The target is an acyl carrier protein from Streptomyces.

Target sequence: MDAVHDHVIAVLTDKFEVPSDTIRPGVSLSELGLDSLAVTELLVTLQEHYGTSAPDDAVSGEATPDDVVALVHELRDGTRQSDGQGTPE

Starting binder: PEREVRELLKELEIASKFPYSPEELEKLFMKVFGVVEKLKREGVLDENMRKLANELLEIKESGEYIRYAKSKGAKRFIRVAMQVLRKALAAA

Here is the predicted structure of the unmutated complex.
């Protein structure tokens, strides 16, 4: 288990009050009860903590917590050029 | 707008700790919208705070602020509003 994963889970449980037993593989942020404001707040929280920057559409409510973790890792590596739609850069 | 931002931030801090009626929250939200619109127009928000500001203003435009004032969304709105205002003061 990596530190980014633990941090994303902690933010969801602490700030967004998501019950930890509902955070399972494949469950989307919207299914966990996050609306558009909350999804944006989550992303901003992580970007500010890690010093990264992502496009507005990097994460949607359809994303899972694992997708968010992967995005943070990619942004820190400095290799992310797309929002995950598979479009060439 | 530094003084106005500081005064609103104090009001939000109180609202984050004490129960407010939905009517009181709606009035508070309308104040937030006015200040956030001003901050956005003046170009003082960084990229992340502009994303948050846009989401707050969408709640105004959609009419959802009435629902937010009656639900758990009020806490979320207040938290995000305070973050935007605090960042604006830090940038000043």
């Amino acid at each position: 288990m990596d530190a980014v994963h633990d941090h994303v889970i902690a933010v969801l449980t602490d700030k967004f009050e998501v019950p930890s037993d509902t955070i399972r593989p494949g469950v989307s942020l919207s299914e966990l009860g996050l609306d558009s404001l909350a999804v944006t707040e989550l992303l901003v929280t992580l970007q500010e903590h890690y010093g990264t920057s992502a496009p507005d559409d990097a994460v949607s409510g359809e994303a899972t917590p694992d997708d968010v973790v992967a995005l943070v890792h990619e942004l820190r590596d400095g290799t992310r050029q797309s929002d995950g739609q598979g479009t060439p850069e | 707008p530094e003084r106005e931002v500081r005064e609103l931030l104090k009001e939000l801090e109180i609202a984050s700790k004490f129960p407010y009626s939905p009517e009181e929250l709606e009035k508070l939200f309308m104040k937030v919208f006015g200040v956030v619109e001003k901050l956005k127009r003046e170009g003082v928000l960084d990229e992340n705070m502009r994303k948050l500001a846009n989401e707050l203003l969408e709640i105004k435009e959609s009419g959802e602020y009435i629902r937010y004032a009656k639900s758990k969304g009020a806490k979320r709105f207040i938290r995000v509003a305070m973050q935007v205002l605090r960042k604006a003061l830090a940038a000043a």

All structures and binding outcomes here were computed, not measured.

The first variant combined binder edits K51M, E55K and Q83W. K51 had bonded to the target's D56 and A54 backbone, E55 had hydrogen-bonded to target S36, and Q83 had grazed target E41 and V44. The edits were predicted to make a better binder, which became the parent, the design to beat. M51 lay against target L43, V44 and D56, K55 against S36, L37 and T40, and W83 across V44, T45 and E48. Greater nonpolar coverage may have outweighed the lost polar bonds, though no single edit can be credited.

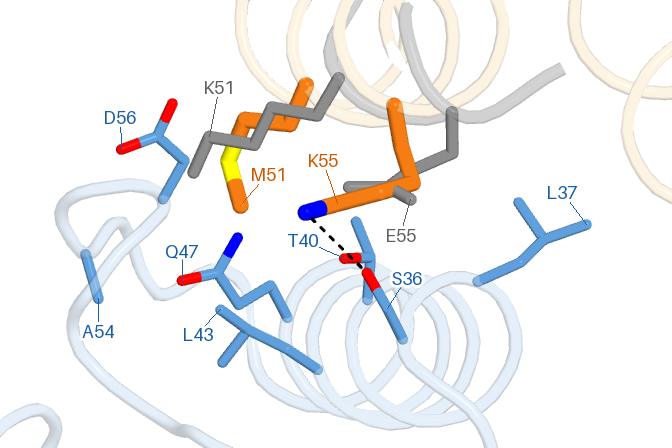
K51M and E55K near target S36, L37, L43 and D56, with old side chains gray, new ones orange and target residues blue. Here and below, any dashes link polar atoms that lie close in one sampled model; the description keeps to bonds found in a majority of the models.

K72P replaced a helix 5 lysine that had no lasting target contact. Benchmarked against the parent, it ranked about equally for predicted binding and was not kept. Proline made no contact either.

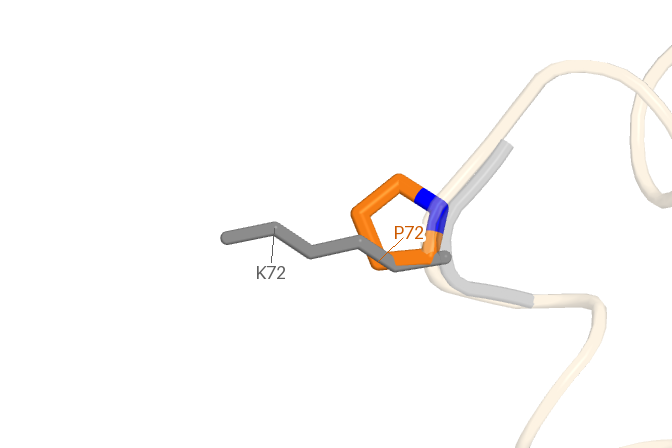
K72P, with no target residue close enough to draw.

M49F, Y68K and R76S came together. M49 had brushed target V44 and E48, while Y68 and R76 had each bonded to target D35 and touched L37. In the model, this made for a worse binder. F49 settled against V44 and E48, but both bonds to D35 vanished, which probably cost more.

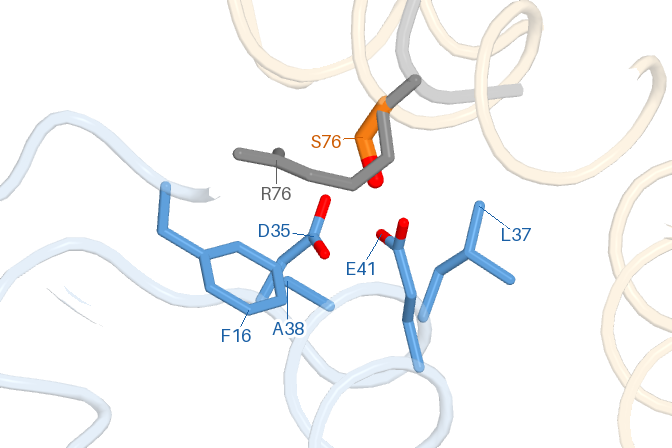
R76S near target D35, L37 and A38.

R76L alone replaced that arginine, which had formed a salt bridge with target D35 and rested on L37 and A38. Predicted affinity increased, and the variant became the parent. Leucine kept the packing, and binder K75 regained a salt bridge to target E17 lost in the first variant. This nonpolar patch may suit leucine better than a charged group that must shed water to bind.

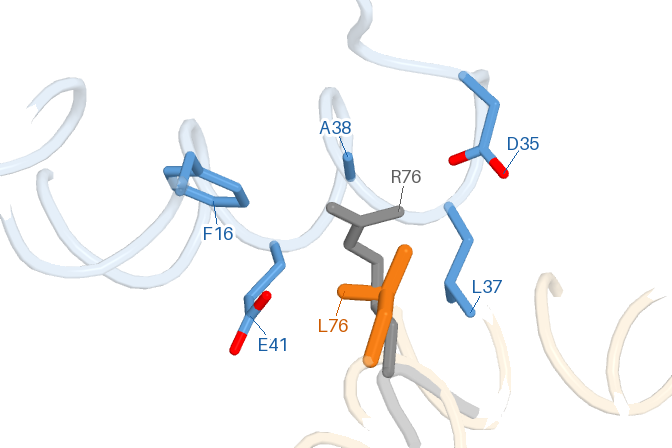
R76L near target D35, L37 and A38.

E42S, E47S and W83R changed a residue outside the interface, a hydrogen-bond partner of target S53, and the tryptophan covering target E41, V44, T45 and E48. They were predicted to leave binding about unchanged, so the parent stayed. S47 lost its bond, while R83 formed salt bridges with E41 and E48 and hydrogen-bonded to T45. Charge pairing may substitute for aromatic packing on this acidic stretch.

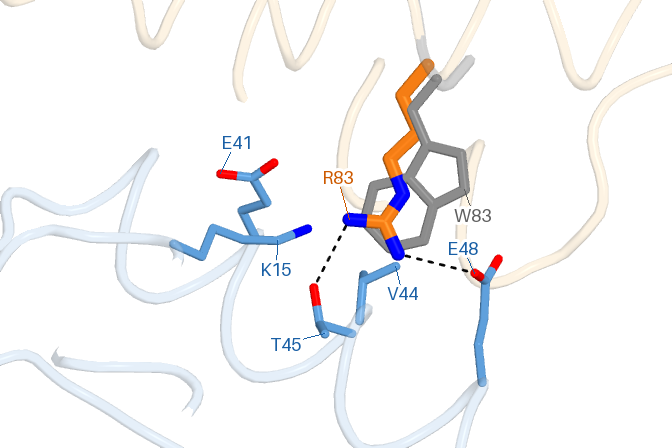
W83R near target E41, V44, T45 and E48.

K75H replaced the lysine paired with target E17. The variant ranked about level with the parent for predicted binding and was set aside. Histidine made no lasting contact, suggesting that the salt bridge contributed little.

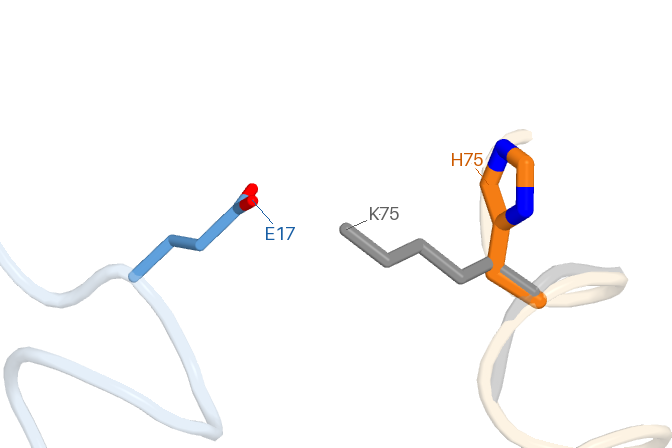
K75H near target E17.

Y68F removed the hydroxyl from a tyrosine that had hydrogen-bonded to target D35 and leaned on L37. This made for a worse predicted binder. The ring still met L37, so the lost hydrogen bond was the likely cause. Such a minimal edit usefully separates the two jobs of one side chain.

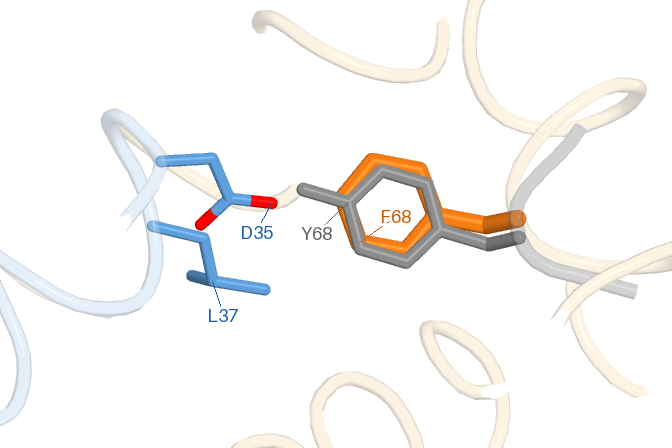
Y68F near target D35 and L37.

E47P, L52K and K75L altered the partner of target S53, the leucine nestled against target T40, E41 and V44, and the partner of target E17. Predicted affinity fell sharply, and the binder could not be placed reliably. Positions 47 and 75 had tolerated other edits, so suspicion fell on burying a charge at 52, although proline might also have disturbed helix 3.

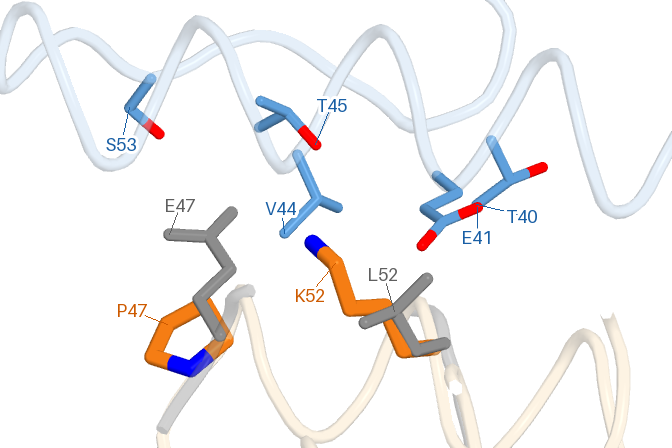
L52K and E47P overlaid on the parent's pose, near target T40, E41, V44 and S53.

N48F, L56D and Y68A followed. N48 had hydrogen-bonded to target Q47 and E48, L56 had touched target L37, and Y68 had met both D35 and L37. The edits were predicted to leave a far poorer binder, with no dependable bound structure. Lost hydrogen bonds and a carboxylate beside the greasy L37 could each have contributed.

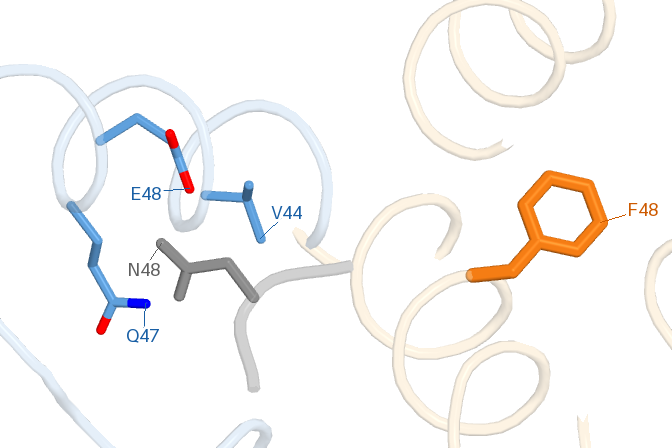
N48F overlaid on the parent's pose, near target V44, Q47 and E48.

E47Q, M51F and K87H changed the partner of target S53, the methionine on target L43, V44 and D56, and the lysine paired with target E48. The variant ranked about equally with the parent for computed binding and was not adopted. Q47 kept its hydrogen bond, F51 traded L43 for target A54 and P55, and H87 lost the salt bridge. These changes were presumably minor or offsetting.

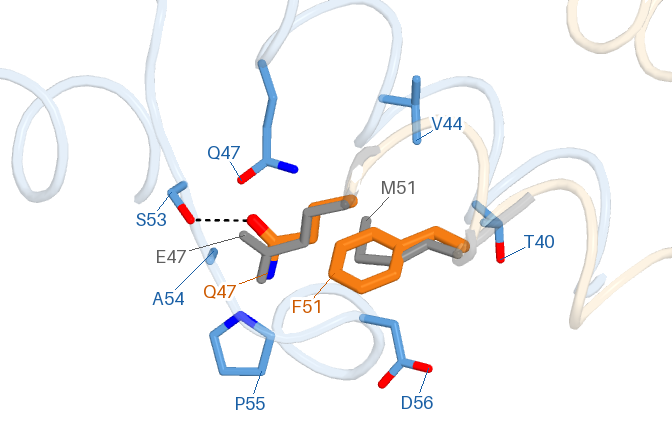
M51F and E47Q near target V44, S53, A54, P55 and D56.

E47R, M51L and L76A revisited positions 47 and 51 and shortened the leucine on target L37 and A38. They made for a worse binder in the prediction. R47 kept the S53 bond and added bonds to the target's A54 backbone and D56, but L51 touched only D56 and A76 scarcely reached L37. The new polar contacts apparently could not repay the lost nonpolar packing.

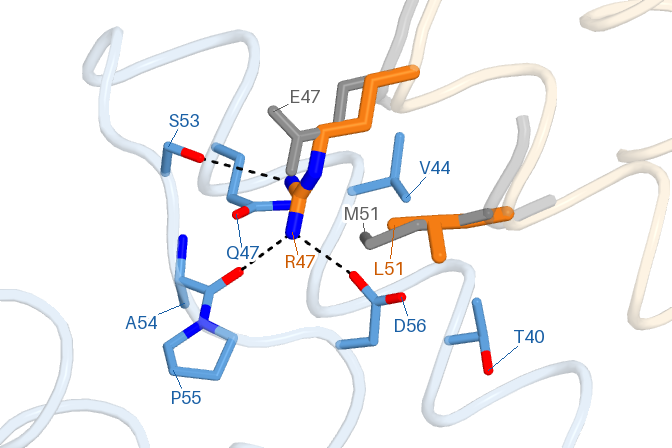
M51L and E47R near target V44, S53, A54 and D56.

N48L, L52R and K55I ran along binder helix 3, where N48 had bonded to target Q47 and E48, L52 had covered T40, E41 and V44, and K55 had lain along S36, L37 and T40. Expected affinity dropped steeply relative to the parent. No trustworthy pose emerged to explain why, but a charge at 52 was again a suspect.

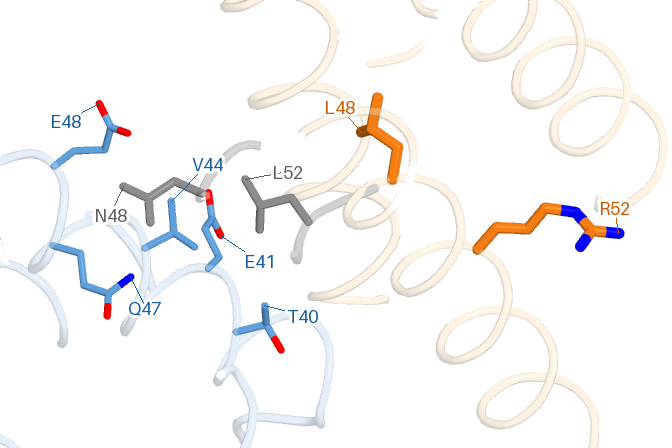
N48L and L52R overlaid on the parent's pose, near target T40, E41, V44 and Q47.

K17R, E26I and M30F changed residues in binder helices 1 and 2, none in steady contact with the target. They were predicted to give a better binder, which became the parent. The new residues also stayed off the target, although binder K55 gained a hydrogen bond to target S36. An effect on the binder's own fold is possible, but the contacts did not clearly explain the gain.

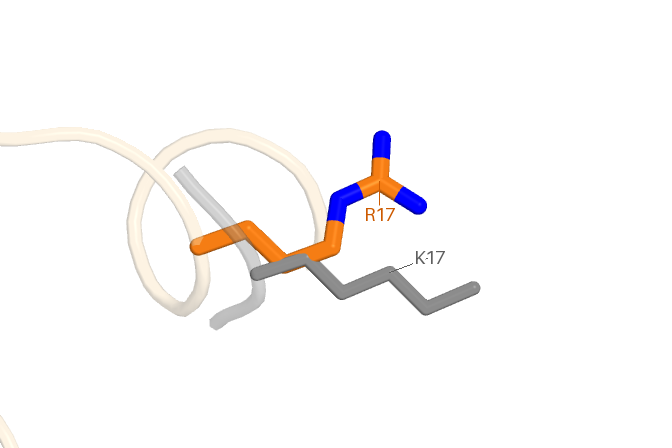
K17R, with no target residue close enough to draw.

M51K, L52Q and K55T replaced the two nonpolar residues on target V44 and the lysine bonded to target S36. Benchmarked against the parent, the variant ranked far lower for predicted binding, and its placement was uncertain. Lysine at 51 had been compatible with the starting complex, so the result hinted that even an uncharged polar residue was unwelcome at 52.

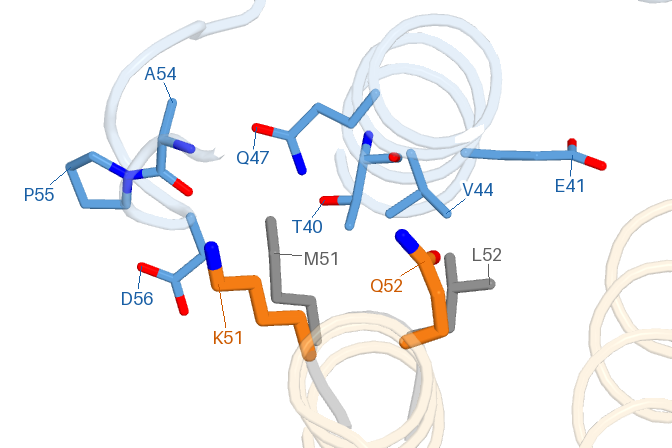
M51K and L52Q overlaid on the parent's pose, near target T40, E41, V44 and D56.

E47Q, K55Q and L76P changed the partners of target S53 and S36 and the leucine on target L37 and A38. They made for a roughly unchanged binder in the model, and the parent stayed. Both glutamines kept their serine bonds, Q47 also reached the target's A54 backbone, and P76 only skimmed L37. Added packing by Q55 and M51 may have offset the thinner contact at 76.

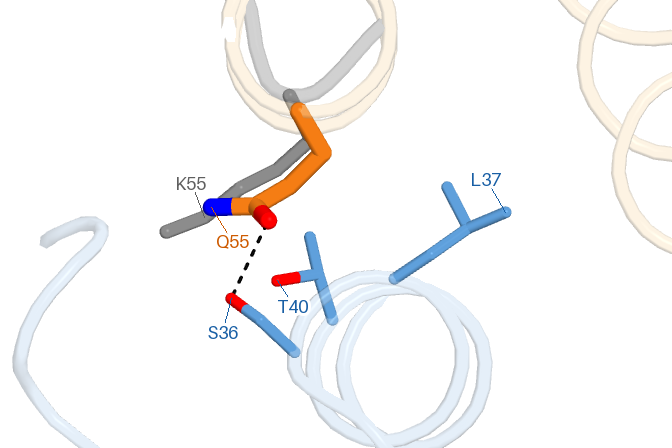
K55Q near target S36, L37 and T40.

L39Y enlarged a helix 2 residue that lay off the interface. Predicted affinity was about maintained, and the edit was not carried forward. Tyrosine did not engage the target either, and shifts in packing at binder M51 and W83 apparently mattered little overall.

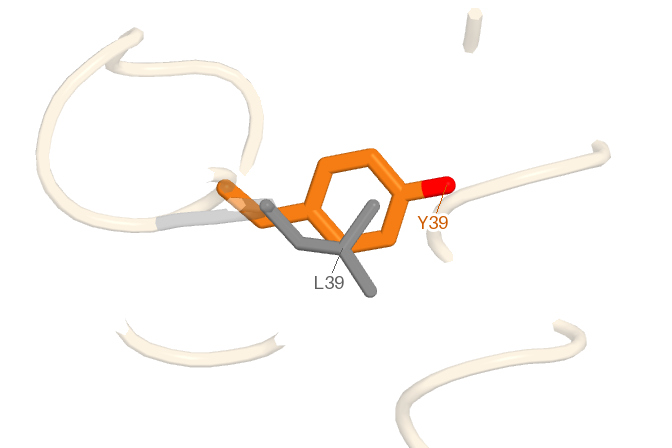
L39Y, with no target residue close enough to draw.

N48Y, R79K and K87N came together. N48 had bonded to target Q47 and E48, R79 to the target's E41 and K15 backbone, and K87 to target E48. The edits were predicted to leave a far poorer binder. Y48 bonded instead to the backbone of target Q47 and T52, K79 kept only the E41 salt bridge, and N87 lost contact. Losing the bridge at 87 had been tolerated before, making 48 and 79 the likelier causes.

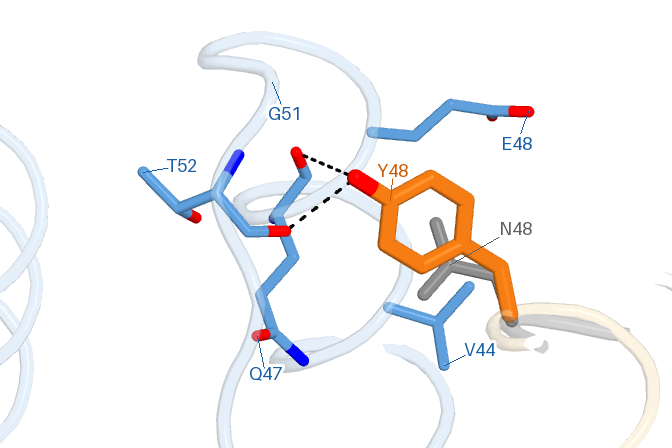
N48Y near target V44, Q47, E48 and T52.

G34P, M49R and L76R replaced a glycine off the interface, a methionine grazing target V44 and E48, and the leucine on target L37 and A38. The variant ranked below the parent for predicted binding. R49 paired with E48 and R76 with target D35, but binder N48 and K87 lost their bonds to E48. Reversing the favorable R76L probably hurt, and competition for E48 or a proline within helix 2 may have added to the cost.

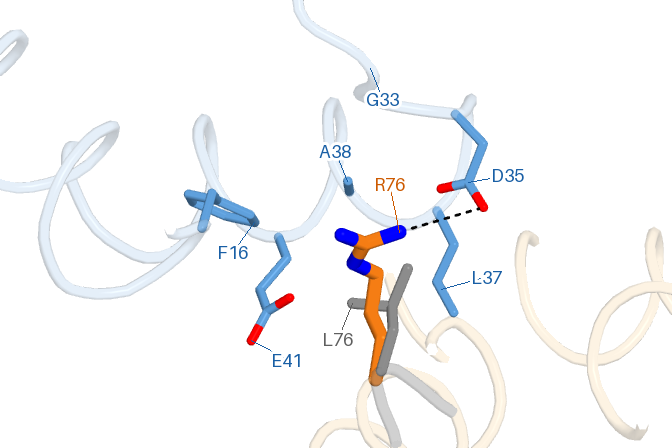
L76R near target D35, L37 and A38.

The best design overall carried K17R, E26I, M30F, K51M, E55K, R76L and Q83W. It was predicted to bind far better than the start, with a confidently modelled interface.

Final binder: PEREVRELLKELEIASRFPYSPEELIKLFFKVFGVVEKLKREGVLDENMRMLANKLLEIKESGEYIRYAKSKGAKLFIRVAMWVLRKALAAA

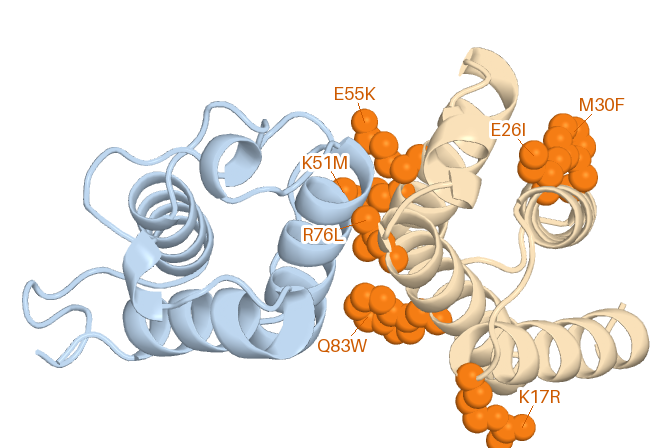
The final complex, with the target pale blue, the binder pale orange and side chains that differ from the start as orange spheres.

The predictions favor a binder that covers the target helix around L37, T40 and V44 with nonpolar side chains. That means leucine at binder positions 52 and 76, methionine or phenylalanine at 51, and support from L56, I59 and V80. Position 83 appears to accept tryptophan or arginine, either of which can span target E41 to E48.

Around that core, the predictions favor particular polar contacts. The clearest is the hydroxyl of binder Y68 on target D35. Combined edits also suggest keeping binder N48 for target Q47 and E48, and binder R79 for the target's E41 and K15 backbone. Binder positions 47, 75 and 87 are more forgiving.

The predictions argue against removing the Y68 hydroxyl and against giving up nonpolar packing merely to add salt bridges, acidic though the target is. They also warn against polar or charged residues at 52: every variant with one fared far worse, although each carried other edits too.